# Reading an antibody interface on NrdH-redoxin

An arginine on a surface loop brings a positive charge to this site on NrdH-redoxin, among acidic side chains and hydrophobic patches. The target comes from an Actinomycetes bacterium, and the binder is an antibody Fv. Every structure here, like every gain, loss or tie, is a computational estimate rather than a measurement.

Target sequence: MTAVTYYGAEWCSDCRRSKKLMDTLGVAYLEQNVEESAELAAKAEAIAGRKNIPVIVFEDGVHLVEPSDADLYAELKIRGLAT

Starting design: VH: QVQLVQSGAEVKKPGSSVKVSCKASGGTSGNYKIGWVRQAPGQGLEWVGSVFLFLGTLNYARKFQGRVTITADKSSNIAYMELTSLRFEDTAVYYCARSDSFEGRSRNRYYTHAFQVWGQGTTVTVSS VL: QSALTQPPSASGSPGQSVTISCTGTYNDIGGYNYVSWYQQHAGKVPKLMIFEVSPGSSGVPDRFSGSKSGNTASLTVSGLQAEDEADYYCSSYVPSKKRDVFGGGTKLTVL

Numbering runs sequentially along each chain. Binder residues carry VH or VL, and all others belong to the target. Each mutant is built from and compared with the working design, the best one so far.

## CDR-H3 along the target's loops

Q: VH R107 forms salt bridges with D14 and E66, packs against E66 and makes a backbone hydrogen bond with R50. Would VH R107G likely compromise the binder's hold?

A: Yes, the hold is predicted to weaken, and the substitution is dropped. The mutant has no reliable modelled pose. Glycine removes the charge that paired with the acids and may also loosen the loop.

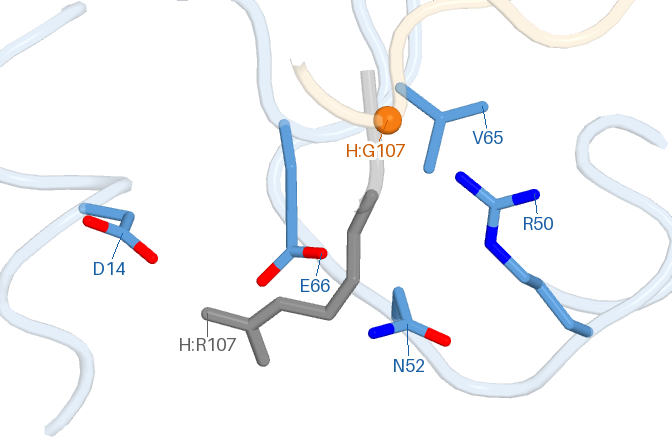
VH R107G near target D14, R50 and E66, with the old side chain gray, the new one orange and target residues blue. The close-ups each come from a single predicted structure, whose polar contacts are dashed; the discussion ignores those that don't recur across predictions.

Q: VH Y110 only grazes L64. Will VH Y110Q let the binder engage more strongly?

A: Yes, more strongly by prediction, and this becomes the working design. Glutamine packs against L64 and hydrogen-bonds to the backbone of V65. Its flexible amide apparently suits this strand, outweighing the loss of the VH E103 salt bridge to R50 and of VH R109 packing on V65.

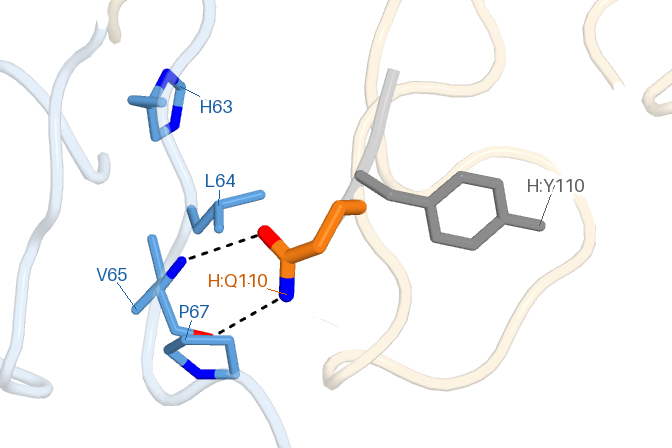
VH Y110Q beside target H63, L64, V65 and P67.

## CDR-H2 at the start of a strand

Q: VH F52 lies against D60, G61 and V62. What is the predicted binding consequence of VH F52L?

A: Decline, and a large one, so phenylalanine stays. No dependable pose emerges. Glycine leaves the target backbone exposed at G61, and a flat ring probably covers it better than branched leucine.

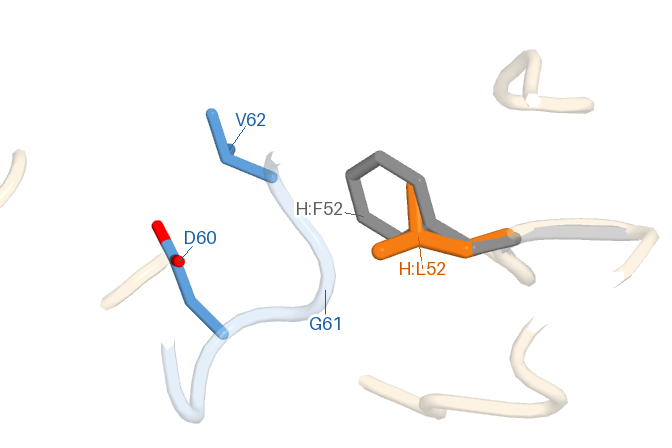
VH F52L, laid onto the earlier design's pose, with target D60, G61 and V62.

## The CDR3 loops and the target's last helix

Q: Neither VH F102 nor VL S96 keeps steady contact with the target. How does VH F102N + VL S96R bind compared with the working design?

A: It is predicted to bind more tightly, and both substitutions are kept. VL R96 hydrogen-bonds to the backbone of I78 and packs against R79, as VL P95 now does too. VH N102 still has no steady partner. Arginine plausibly suits the exposed carbonyls at the helix end, but neither change is tested alone.

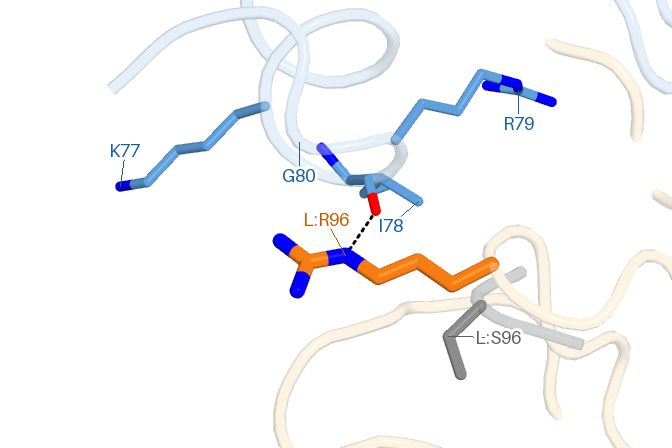
VL S96R beside target K77, I78, R79 and G80.

Q: VL K98 forms a salt bridge with E59 and rests against D60. Is VL K98R likely to compromise the hold?

A: Yes, the computed hold is weaker, and lysine stays. Arginine keeps both interactions, but the pose shifts. VL P95 loses R79, and VL R96 loses I78 and R79. The bulkier charged group may fit only at its neighbours' expense.

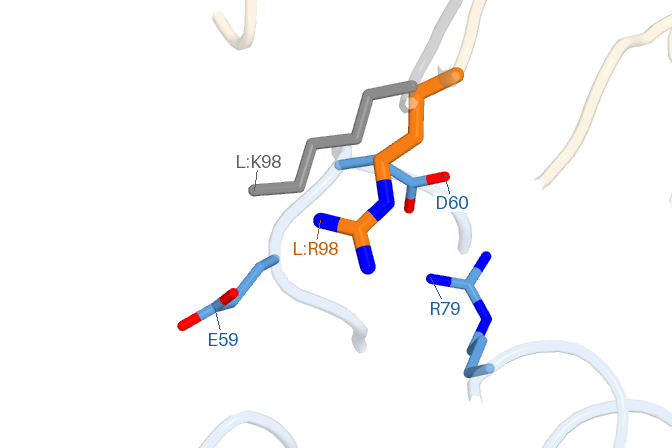
VL K98R with target E59, D60 and R79.

Q: VH N108 brushes R50, V65 and E66, while VL Y32 packs against I78. Will VH N108H + VL Y32N engage the target more strongly?

A: Yes, according to the prediction, and both go forward. The new residues make only glancing contact, VH H108 with S68 and D71, and VL N32 with I78. Elsewhere, VH H113 gains packing on V62 and VL Y34 on E75. The benefit may be indirect and cannot be assigned to either substitution.

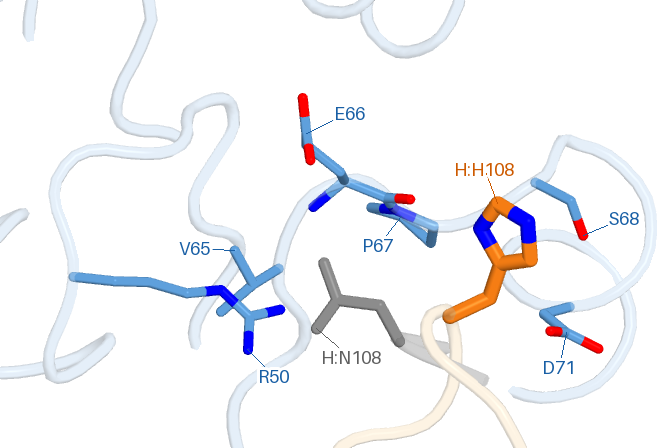
VH N108H among target R50, V65, E66, S68 and D71.

## The margins of the CDR3 loops

Q: VL V94 has no lasting target contact. What verdict describes the predicted effect of VL V94A on binding?

A: None, and the working design stands. Alanine also stays clear of the target, which probably explains why the smaller side chain matters little.

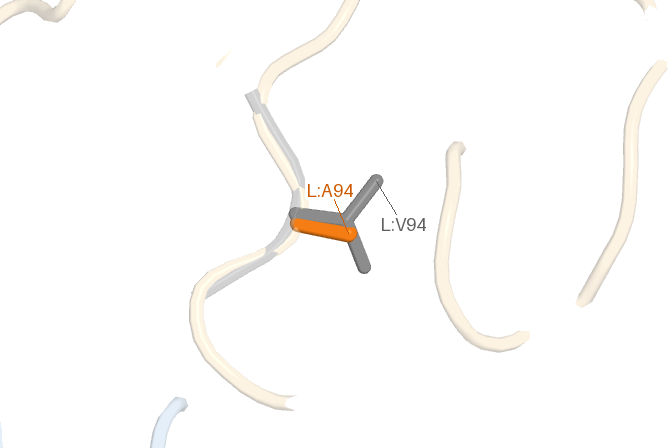
VL V94A, with no target residue close enough to be drawn.

Q: VH R105 also lacks a steady partner. How does VH R105K compare with the working design?

A: It is expected to bind about as well and is not adopted. Lysine preserves the charge and finds no partner either. VH Q110 picks up packing on D71 without an evident benefit.

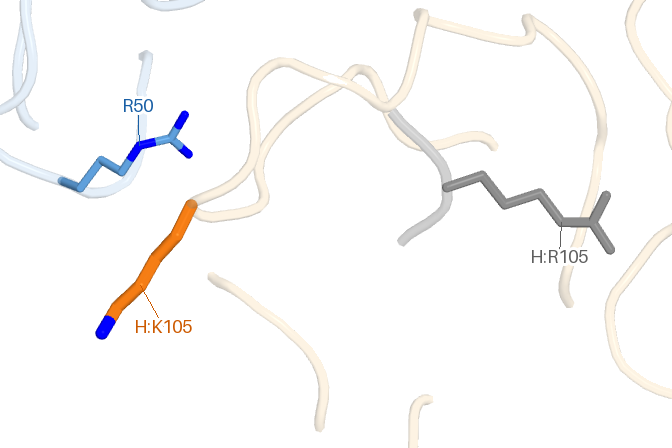
VH R105K near target R50, with the old binder laid onto the new pose.

## The surface from I47 to V62

Q: VH F54 packs against K43, A46 and I47 on a helix, and VH H113 against V62. Would VH F54D + VH H113W likely loosen the hold?

A: Yes, the predicted hold is far weaker, and both are discarded. Tryptophan still reaches V62, but aspartate has no steady contact. The pose shifts, and VH N31 loses its hydrogen bonds to I47 and G61 and its packing on I47. A charge facing a hydrophobic patch is a plausible cause, though the bulky tryptophan may contribute.

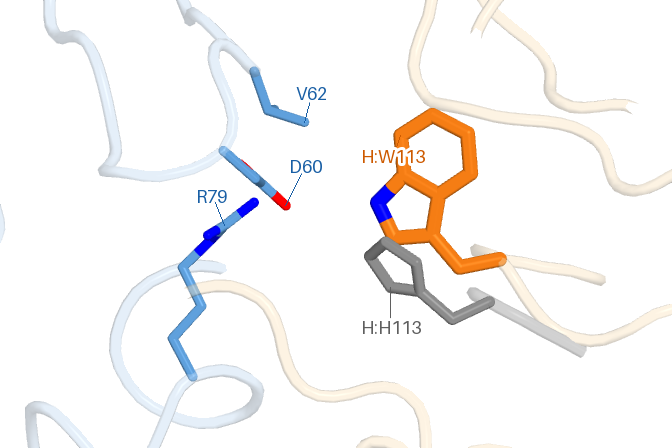
VH H113W near target D60, V62 and R79, with the old binder laid onto the new pose.

Q: VH F52 still covers D60, G61 and V62. Will VH F52V strengthen engagement?

A: No, computed binding is far weaker, so phenylalanine remains. Valine hardly reaches D60 and G61. VH L55 loses I47, VH T57 loses G61, and VH N59 loses its hydrogen bond to the D60 backbone. Together with the leucine result, this suggests that the ring seats the surrounding loop in a way smaller aliphatic side chains cannot.

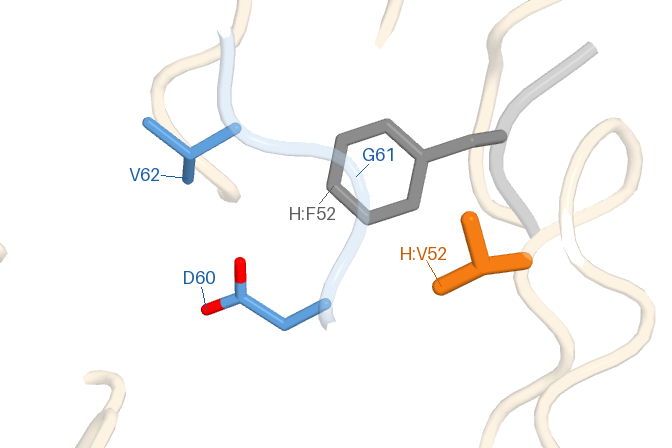
VH F52V facing target D60, G61 and V62.

Q: VH T57 packs against D60 and G61, and VL K98 pairs with E59 while touching D60. What is predicted for binding with VH T57S + VL K98Y?

A: Decline, and neither is kept. Serine only skims D60 and G61, and the VH N59 bond to the D60 backbone disappears. Tyrosine packs against E59 and D60 but replaces the salt bridge with a hydrogen bond. The missing methyl, the missing charge or the added bulk could each be responsible.

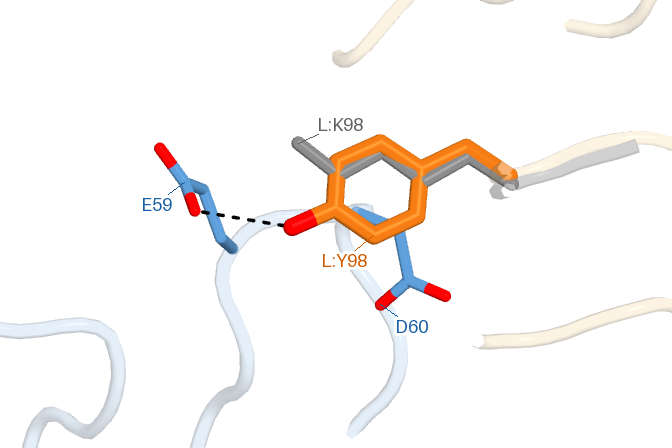
VL K98Y beside target E59 and D60.

Q: VH F54 rests on K43, A46 and I47. How does VH F54L bind relative to the working design?

A: Far more weakly in the prediction, so it is set aside. Leucine touches I47 and G61 as the pose shifts. VH N31 loses its backbone bond to I47, VH L55 loses I47, and VH F52 loses V62. Hydrophobicity alone seems insufficient, and the ring's breadth probably steadies the binder on this helix.

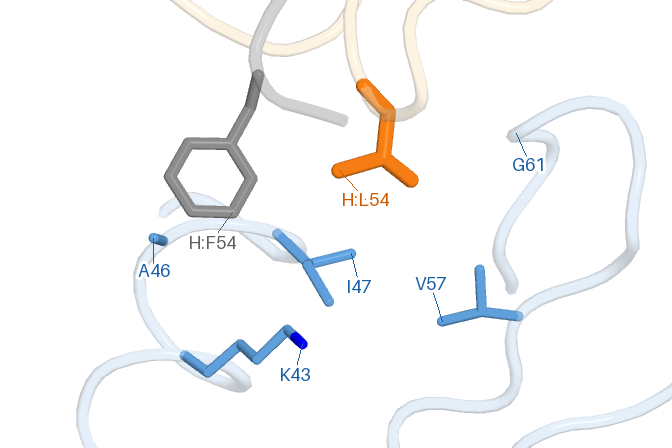
VH F54L with target K43, A46, I47 and G61.

## The VL face toward I78 and D60

Q: VL G31 and VL N32 each just brush I78. Would VL G31F + VL N32L likely compromise the hold?

A: Yes, the modelled hold weakens, and the working design is unchanged. Phenylalanine packs against K77 and I78, leucine against I78, and VL K98 gains packing on E59, while VL Y34 loses E75. The added contacts do not explain the decline, though the extra bulk or the loss of glycine may strain the loop.

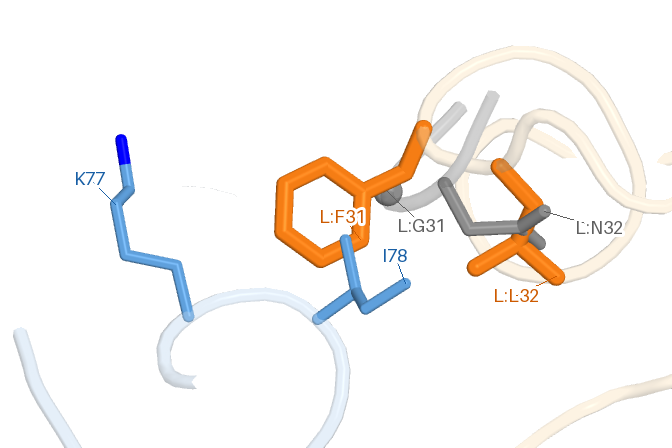
VL G31F + VL N32L beside target K77 and I78.

Q: VL Y93 hydrogen-bonds to D60. Will VL Y93N let the binder engage more strongly?

A: No, less strongly by prediction, and tyrosine stays. Asparagine scarcely touches D60, probably because it is too short. In the shifted pose, VH T57 and VH H108 gain hydrogen bonds to the backbones of E59 and V65, respectively. However, VH F52 loses G61 and V62, and VH N31 loses its backbone bond to I47.

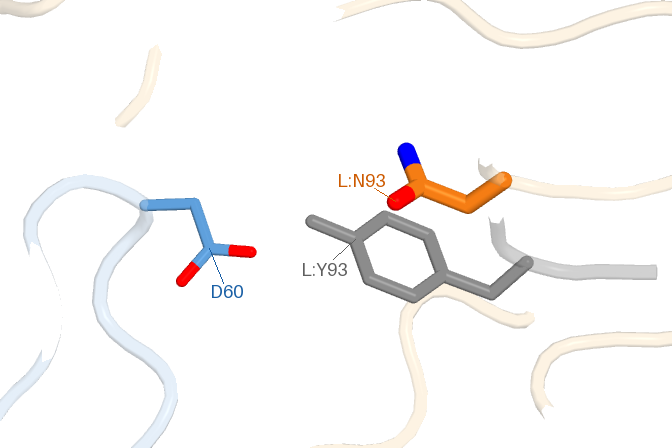
VL Y93N near target D60.

## The base of CDR-H3

Q: VH T112 makes no steady target contact. What is the predicted binding consequence of VH T112P?

A: Improvement, and it becomes the working design. Proline has no steady contact either, but VH N102 now hydrogen-bonds to D71, and VH E103 gains a hydrogen bond to H63 and a backbone bond with R50. Proline restricts the backbone and may hold the loop in a shape that presents these residues.

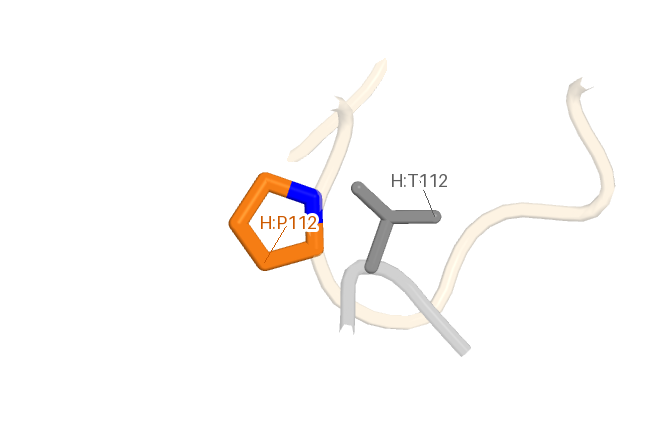
VH T112P, with no target residue close enough to be drawn.

## What the target wants

The best design carries VH F102N + Y110Q + N108H + T112P and VL S96R + Y32N. It is predicted to bind far better than the start, with a confidently modelled interface.

Final design: VH: QVQLVQSGAEVKKPGSSVKVSCKASGGTSGNYKIGWVRQAPGQGLEWVGSVFLFLGTLNYARKFQGRVTITADKSSNIAYMELTSLRFEDTAVYYCARSDSNEGRSRHRQYPHAFQVWGQGTTVTVSS VL: QSALTQPPSASGSPGQSVTISCTGTYNDIGGNNYVSWYQQHAGKVPKLMIFEVSPGSSGVPDRFSGSKSGNTASLTVSGLQAEDEADYYCSSYVPRKKRDVFGGGTKLTVL

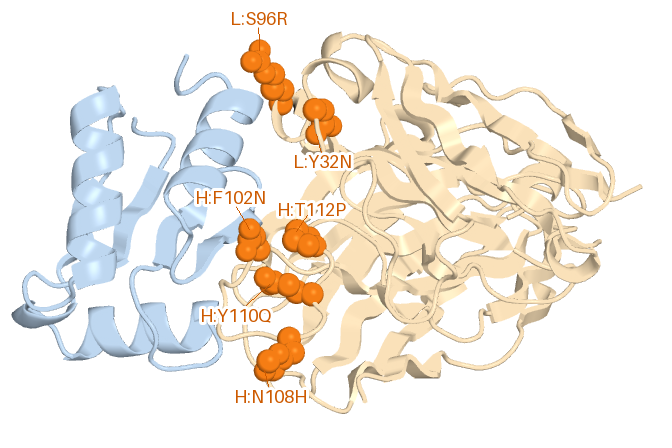
The final complex, with the target pale blue, the binder pale orange and side chains that differ from the start as orange spheres.

The predictions favor aromatic rings at VH F52, over G61 and V62, and at VH F54, over A46 and I47. VH L55 and VH T57 pack alongside, while VH N31 hydrogen-bonds to the backbones of I47 and G61. On the VL side, they favor a long hydrogen-bonding side chain at Y93 to reach D60, and lysine at K98. VL Y34, VL P95 and VL R96 cover the helix from E75 to R79.

In CDR-H3, the favored pattern is proline at VH P112, glutamine over tyrosine at VH Q110, and polar partners for R50, H63 and D71, notably VH E103 and VH N102. Arginine is preferred to glycine at VH R107, although in the final model it bonds to the A48 backbone, sits near the like charge of R50 and no longer makes its original salt bridges.

The predictions argue against trading either CDR-H2 ring for a smaller side chain, shortening VL Y93, enlarging VL K98 or adding bulk at VL G31 and VL N32 together.